# Designing a minibinder for a truncated hemoglobin

A glutamine stands out on one helix of our target, a group 1 truncated hemoglobin from Ramlibacter. Its amide can both give and accept hydrogen bonds, and around it lie glycines, hydrophobic side chains and a few charges.

Target sequence: MALTFRPSRACLALLAASTLFASTTAFARDDDDSVAARLGGADGIGAFIQARVVPALLASELKVFFTGGVVPLTESTSQTVTCLARLLDHDLGGRSAKNGSVAVDAAAAPFPVEHQCRSSMSDVHRGMRITDAQFALFINIVATEALAAGVAGDDVQEVGKVLTRYRGSVTNH

Starting binder, 83 residues: SEEEDLAEVQFTLEFDKNVFGYLKELLAKGENSPAHKKTLQALLDHVKAKVKEYKENGLYDLYTEEDQQQLKDIIKEAKEILA

Co-folded model of the target and the binder:
């Protein structure tokens, strides 16, 4: 169980609110100087997306893509955040596999439920008709929230570079 | 390779141009809340740091004269609003 190693470590911390940076205490920091490591790996990136990016997207014109307004939702917010965070961790030099399953808490189940992250970016966005301008807004929201959270400008540029490489697979489907 | 290095530079300049335009969009909203001003200040600081870097390394001249003028206007407006 992935939780057995970590629960006791977290009990004192706390309150420091910088959840993005709290994840940087994971092992292998001496050997990993990637953007992903500086963001706290998949866990830190996921916390950032959940805490800052999701609310900003829902406050923007992009909310229709995350609320079932254009196509039916096939993932929960937690599944989407976890899968995007793993993808970004991978593409920013982190340890995550590009594709794979994630454990998702299910309130009604006595154990985590496996969820397979979708491997085709174009299939994920099929039917959404996201424009290049809308995708640029998404990138600008992510970059702005990262800058406001204190992420170094050079690291924000690398995040933007990675996100921009998805453009052809995301837009105009 | 040299082709990859050029593409990297073009990508970086395009990314920051999009951020510059977003700062302009946020300035146009006219919102005056402390949270909005904090976001504007973070964006302005980034834009100023990158313009300085690009002038020092010669990349700023790759922006068109129109883009350079718009950027000057955006920075001036942001400074006035945040003053």
């Amino acid at each position: 169980m992935a939780l057995t190693f970590r629960p006791s470590r977290a009990c004192l911390a706390l309150l420091a609110a910088s959840t993005l940076f709290a994840s940087t205490t994971a092992f292998a920091r001496d050997d990993d100087d990637s953007v992903a490591a500086r963001l706290g790996g998949a866990d830190g990136i996921g916390a950032f997306i959940q805490a800052r990016v999701v609310p900003a997207l829902l406050a923007s014109e992009l909310k229709v893509f995350f609320t079932g307004g254009v196509v039916p939702l096939t993932e929960s917010t937690s599944q989407t955040v976890t899968c995007l965070a793993r993808l970004l961790d991978h593409d920013l030099g982190g340890r995550s596999a590009k594709n794979g399953s994630v454990a998702v808490d299910a309130a009604a189940a006595p154990f985590p439920v496996e969820h397979q992250c979708r491997s085709s970016m174009s299939d994920v966005h099929r039917g959404m008709r996201i424009t290049d301008a809308q995708f640029a807004l998404f990138i600008n929201i992510v970059a702005t929230e990262a800058l406001a959270a204190g992420v170094a400008g050079d690291d924000v540029q690398e995040v933007g570079k990675v996100l921009t490489r998805y453009r052809g697979s995301v837009t105009n489907h | 390779s040299e082709e990859e290095d050029l593409a990297e530079v073009q990508f970086t300049l395009e990314f920051d141009k999009n951020v510059f335009g977003y700062l302009k969009e946020l300035l146009a909203k006219g919102e005056n809340s402390p949270a909005h001003k904090k976001t504007l200040q973070a964006l302005l600081d980034h834009v100023k740091a990158k313009v300085k870097e690009y002038k020092e390394n010669g990349l700023y001249d790759l922006y068109t004269e129109e883009d350079q003028q718009q950027l000057k206007d955006i920075i001036k407006e942001a400074k006035e609003i945040l003053a």

That glutamine is the target's Gln157, and binder helices 1 and 2 both reach it. Nothing here is measured: the structures are computed, and each effect comes from comparing modelled interfaces. Every design is compared with its parent, the best design so far, and all mutations are in the binder.

## Helix 2 and its surroundings

Q: What happens with Lys38Leu and Lys50Val?

A: The pair is predicted to be strongly deleterious, leaving no reliable binding pose. Lys38 only grazes target Ala148, but Lys50 forms a salt bridge with target Asp154 and a hydrogen bond with Gln157. Valine can make neither, which is a plausible cause.

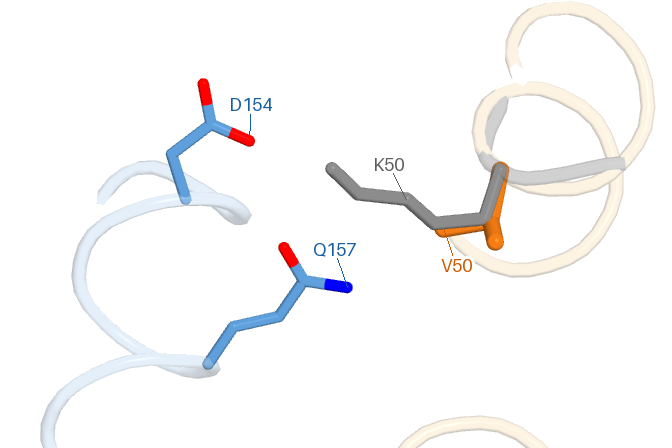
Lys50Val on the parent's pose near Asp154 and Gln157, with the old side chain gray, the new one orange and target residues blue. Only one of the repeated predictions is pictured each time, with dashes for its possible hydrogen bonds; the discussion ignores those that don't recur across predictions.

Q: What about Ala42Val with Leu43Val?

A: These too are predicted to be strongly deleterious, and the binder's placement becomes uncertain. In the parent, Ala42 rests on target Leu147 and Leu43 on Thr144. Valine enlarges one, shortens the other and suits helices less well than either.

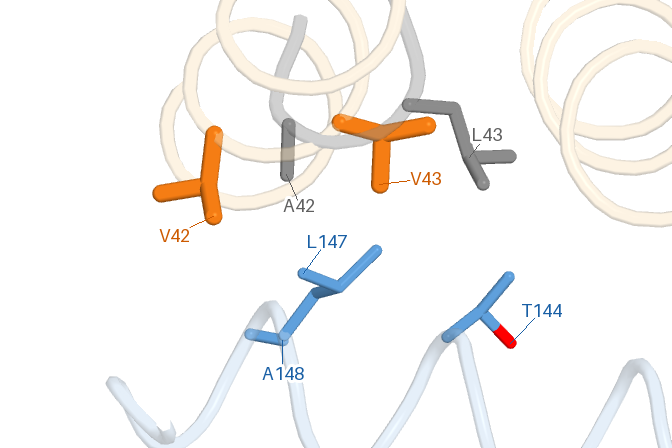
Ala42Val and Leu43Val near target Thr144, Leu147 and Ala148.

Q: How does Lys38Glu with Asp67Glu fare?

A: The predicted effect is beneficial, and this becomes the parent. Neither glutamate touches the target steadily. Ala42 gains target Ala148, while several contacts disappear, including Lys50's hydrogen bond to Gln157. The contacts do not explain the gain.

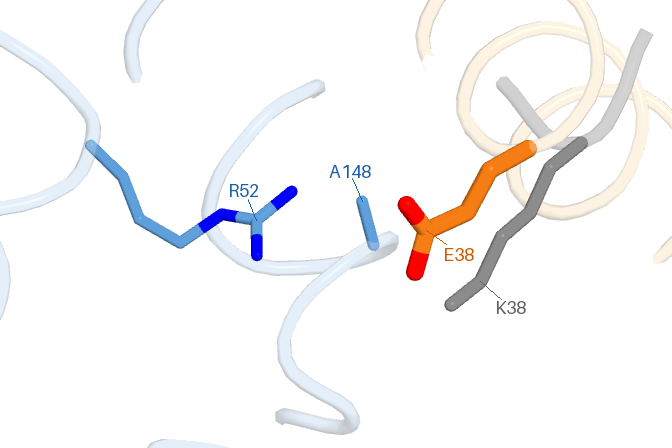
Lys38Glu with target Arg52 and Ala148.

## Positions 22 and 42, on either side of Thr144

Q: Can the binder take Tyr22His with Ala42Arg?

A: A strongly deleterious effect is predicted, with no dependable pose. Tyr22 had covered target Leu137, Asn140 and Thr144, and Ala42 had fitted against Leu147 and Ala148. One mutation shrinks a ring, and the other brings a long, charged chain to a nonpolar contact.

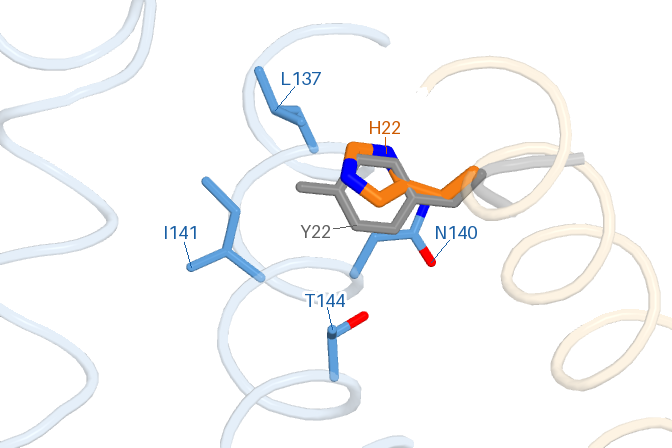
Tyr22His on the parent's pose near target Leu137, Asn140, Ile141 and Thr144.

Q: And Tyr22His alone?

A: It is predicted to be deleterious, though less severely. The smaller ring keeps target Asn140 and Thr144 but loses Leu137. The comparison suggests that Arg42 adds much of the pair's damage.

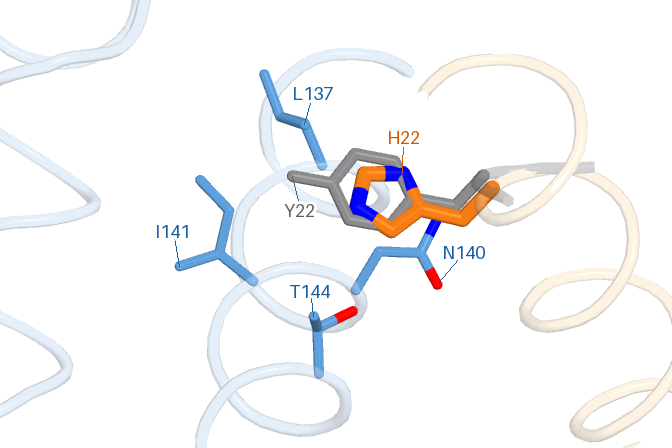
Tyr22His near target Leu137, Asn140, Ile141 and Thr144.

Q: What does Ala42Pro do?

A: Proline is predicted to be strongly deleterious, and no convincing complex forms. It lacks the backbone NH that a helix needs, so it may distort the segment facing target Leu147 and Ala148.

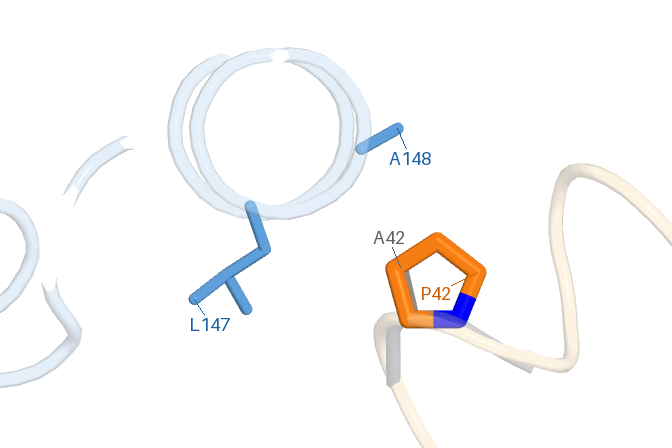
Ala42Pro on the parent's pose near target Leu147 and Ala148.

Q: How about Ala42Lys?

A: The prediction is strongly deleterious, again without a trustworthy pose. Lysine suits helices, so backbone distortion cannot be the whole story. Every replacement here is bigger than alanine, which suggests little room against target Leu147.

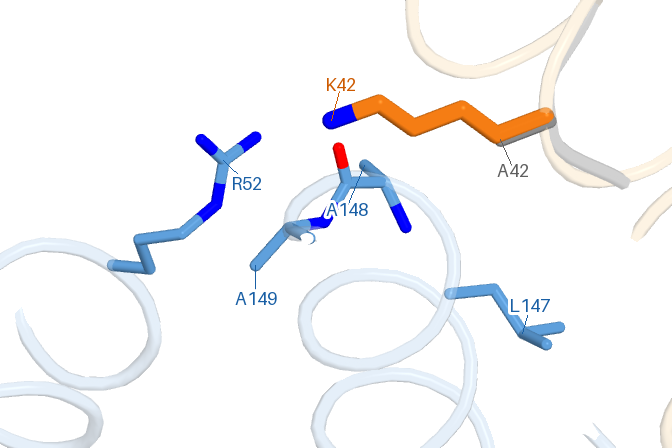
Ala42Lys on the parent's pose near target Arg52, Leu147, Ala148 and Ala149.

Q: What follows from Glu8Asp with Tyr22Met?

A: Together they are predicted to be strongly deleterious, with the pose unresolved. Glu8 lies near target Glu158 and forms a salt bridge with Lys161, which a shorter aspartate may struggle to reach. Methionine removes the flat ring lying on target Leu137, Asn140 and Thr144. Either could be responsible.

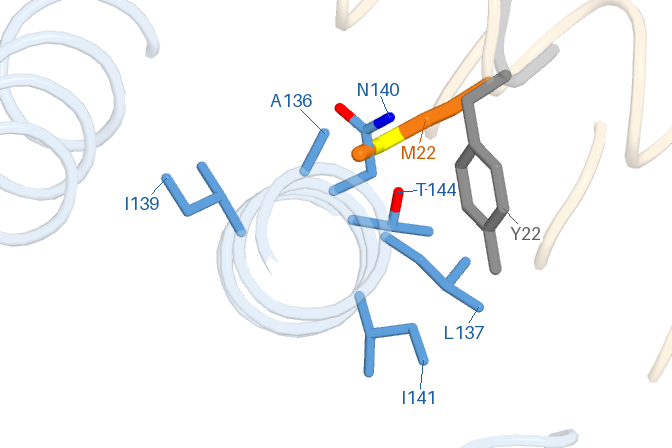
Tyr22Met on the parent's pose near target Leu137, Asn140 and Thr144.

Q: Suppose we combine Asn18Tyr and Tyr22Asn?

A: This design is predicted to be strongly deleterious. Asn18 had only brushed target Asn140, whereas Tyr18 lies on Ala136 and Asn140 and adds a backbone hydrogen bond. Asn22 keeps Asn140 and hydrogen-bonds to Thr144 but gives up Leu137. The new bonds seem not to repay the lost packing.

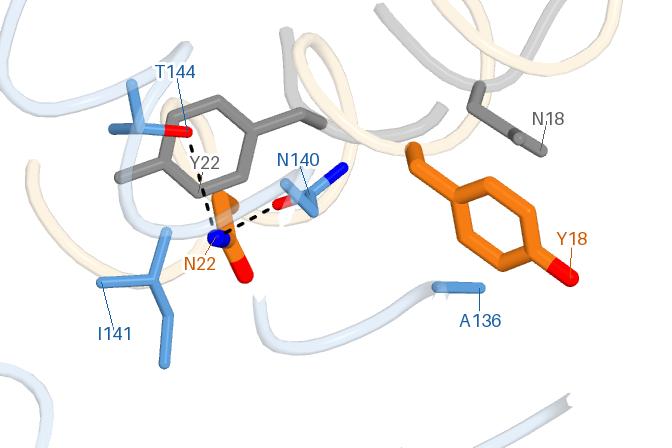
Asn18Tyr and Tyr22Asn near target Ala136, Asn140 and Thr144, with the old binder laid onto the new pose.

## The middle of the interface

Q: What do Leu43Ile and His46Ser bring?

A: Their predicted effect is strongly deleterious, and the binder finds no settled position. Isoleucine branches next to the backbone, changing the shape that meets target Thr144. Serine is probably too short to replace the histidine ring against Leu147 and Gly153.

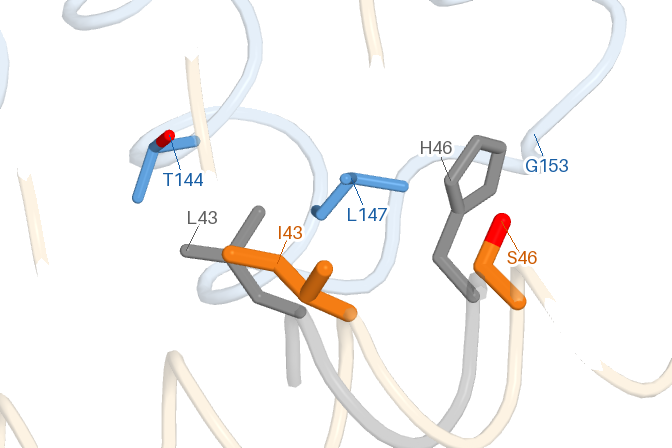
Leu43Ile and His46Ser on the parent's pose near target Thr144, Leu147 and Gly153.

Q: What about Leu43Met?

A: It is predicted to be strongly beneficial and gives us a new parent. Met43 leaves target Thr144 and only grazes Leu147. Elsewhere, Phe15 gains target Ala143, Tyr22 gains Ile141 and His46 hydrogen-bonds to Gln157, while Ala42 loses its contacts and Glu8 moves away from the like charge of Glu158. The flexible, unbranched chain may let both helices settle better.

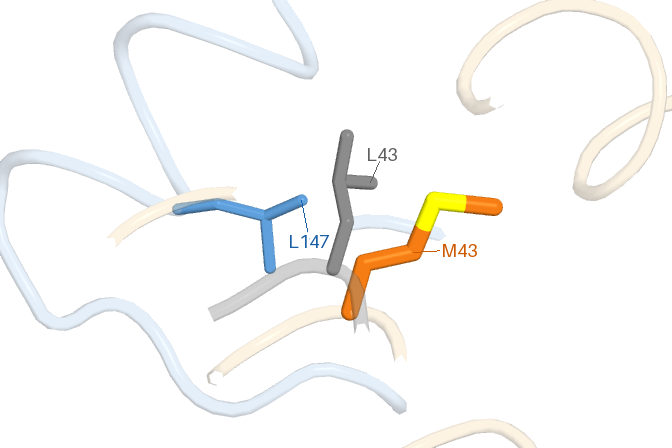
Leu43Met near target Leu147, with the old binder laid onto the new pose.

Q: How do Phe11Arg and His46Gln fare together?

A: They are predicted to be strongly deleterious, yielding no credible pose. Phe11 lies on target Lys161 and Thr164, so arginine puts one positive charge beside another. Glutamine removes the ring that meets Gly153, Asp154 and Gln157. We cannot apportion the blame.

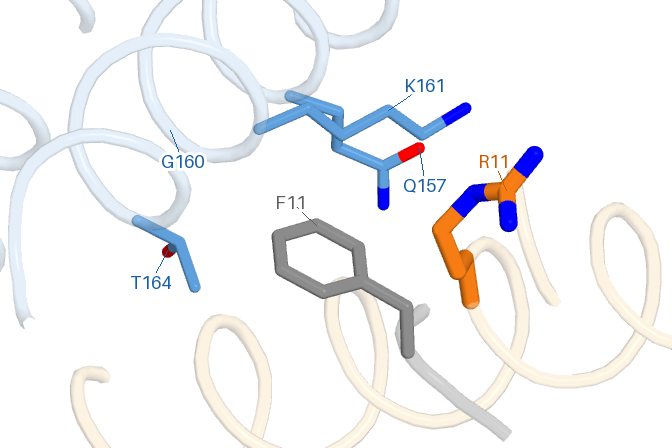
Phe11Arg on the parent's pose near target Gln157, Gly160, Lys161 and Thr164.

## Along helix 1

Q: What happens with Asp5Trp and Asn18Tyr?

A: The outcome is predicted to be strongly deleterious. Position 5 has no steady target contact before or after. Tyr18 presses on target Asn140 and Thr144, and the pose shifts, breaking the bond from His46 to Gln157 and the salt bridge from Lys50 to Asp154. Bulk at 18 may be displacing the binder.

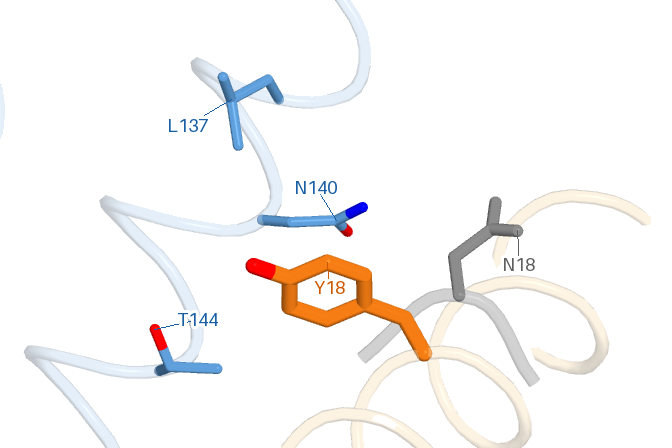
Asn18Tyr near target Leu137, Asn140 and Thr144.

Q: And Asp16Phe with Tyr22His?

A: This combination is predicted to be beneficial and becomes the parent. Phe16 gives up aspartate's hydrogen bond to Gln157 and hardly touches it, but Thr12 now bonds there, and His46 adds a bond to the backbone of target Gly153. His22 keeps Asn140 and Thr144 while losing Leu137 and Ile141. Tyr22His was deleterious in an earlier parent, so its effect may depend on Phe16, Met43 or both.

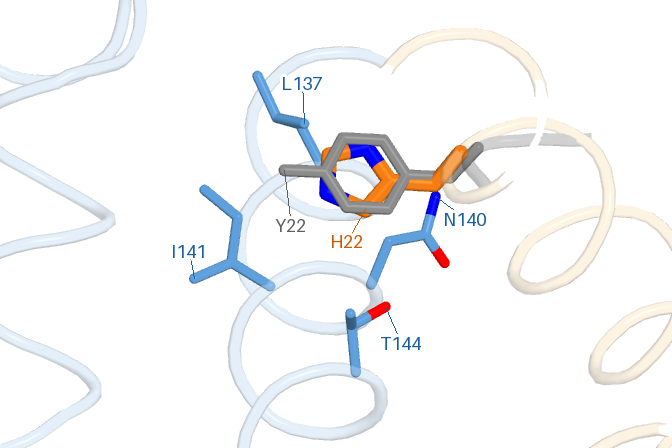
Tyr22His near target Leu137, Asn140, Ile141 and Thr144.

## The rings around Gln157

Q: What do Phe11Arg and Phe15Tyr do?

A: They are predicted to be neutral, so the parent stays. Arg11 trades packing on target Gln157, Gly160, Lys161 and Thr164 for a like charge near Lys161. Tyr15 keeps Gln157 but loses Ala143 and Val156. New hydrogen bonds from His46 to target Asp154 may compensate.

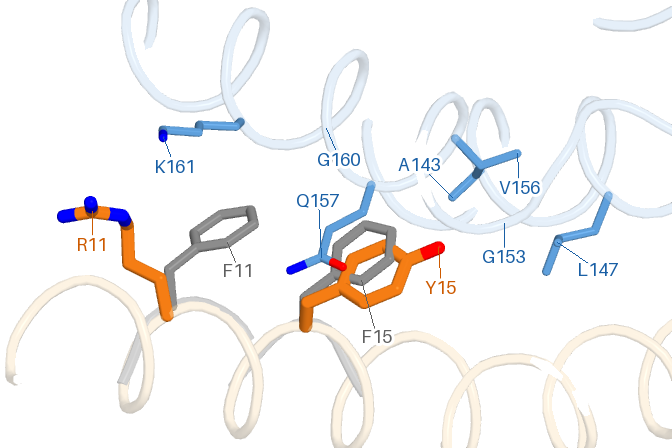
Phe11Arg and Phe15Tyr near target Ala143, Val156, Gln157 and Lys161.

Q: What about Leu26Glu with His46Gln?

A: The prediction is neutral, and neither is kept. Position 26 remains without steady contact. Gln46 loses the backbone bond to target Gly153 but still lies against it, and bonds to Asp154 and Gln157. An amide apparently can do much of histidine's job in this parent.

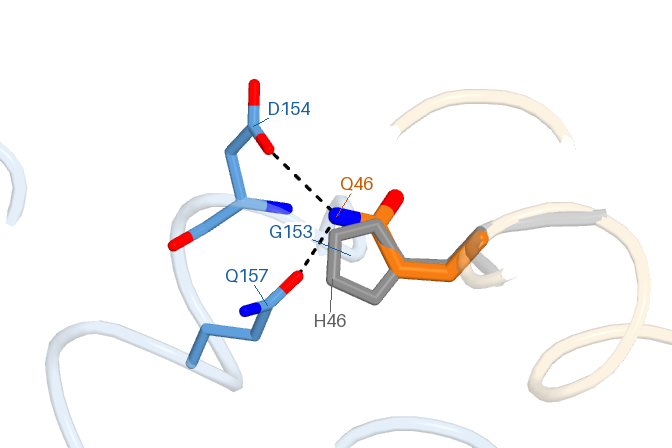
His46Gln near target Gly153, Asp154 and Gln157.

Q: Does Phe11Met with Phe15Tyr change things?

A: This pair is also predicted to be neutral and is not carried forward. Met11 merely brushes target Lys161, and Tyr15 again keeps only Gln157. His46 once more bonds to Asp154, perhaps offsetting the lost packing.

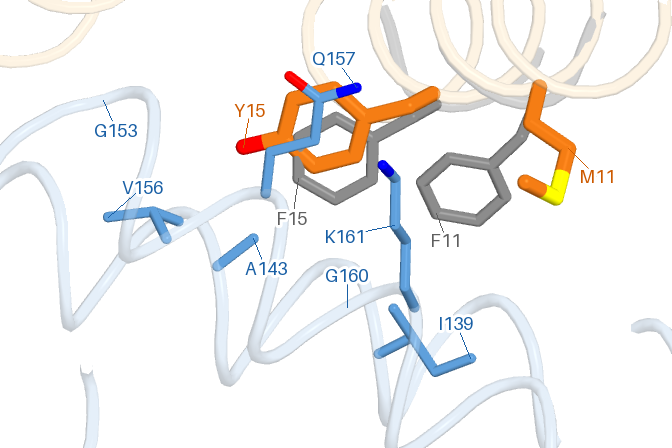
Phe11Met and Phe15Tyr near target Ala143, Val156, Gln157 and Lys161.

Q: And Phe15Tyr with Thr39Val?

A: A neutral effect is predicted, leaving the parent in place. Valine resembles threonine in shape and covers the same target residues, Thr144, Leu147 and Ala148, so the hydroxyl appears dispensable. Tyr15 again loses Ala143 and Val156 as His46 bonds to Asp154.

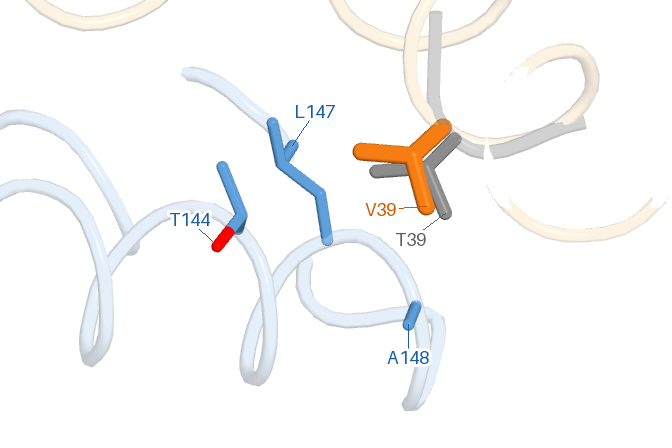
Thr39Val near target Thr144, Leu147 and Ala148.

## The whole interface

The best design carries Asp16Phe, Tyr22His, Lys38Glu, Leu43Met and Asp67Glu. It is predicted to be far better than the start, with a confidently modelled interface.

Final sequence: SEEEDLAEVQFTLEFFKNVFGHLKELLAKGENSPAHKETLQAMLDHVKAKVKEYKENGLYDLYTEEEQQQLKDIIKEAKEILA

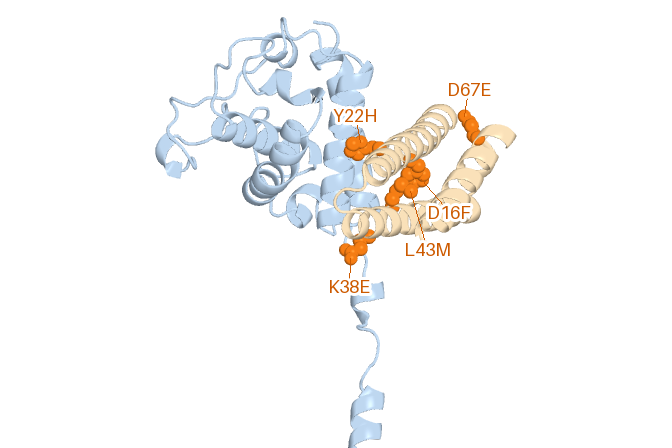
The final complex, with the target pale blue, the binder pale orange and the mutated side chains as orange spheres.

So what does this target want? The predictions favor polar partners around its Gln157 and Asp154: threonine at binder position 12, histidine or possibly glutamine at 46, and lysine at 50. On helix 1, Glu8 pairs with target Lys161, and rings at 11, 15 and 22 supply the packing. The best parent tolerates Tyr15, even alongside loss of the ring at 11. Against target Thr144, Leu147 and Ala148, the predictions favor threonine or valine at 39, alanine at 42 and methionine at 43, the clearest single gain.

They disfavor proline or long, charged side chains at 42. Tyrosine at 18, methionine or asparagine at 22, valine or isoleucine at 43, serine at 46 and valine at 50 also look risky, although each appears only alongside another mutation.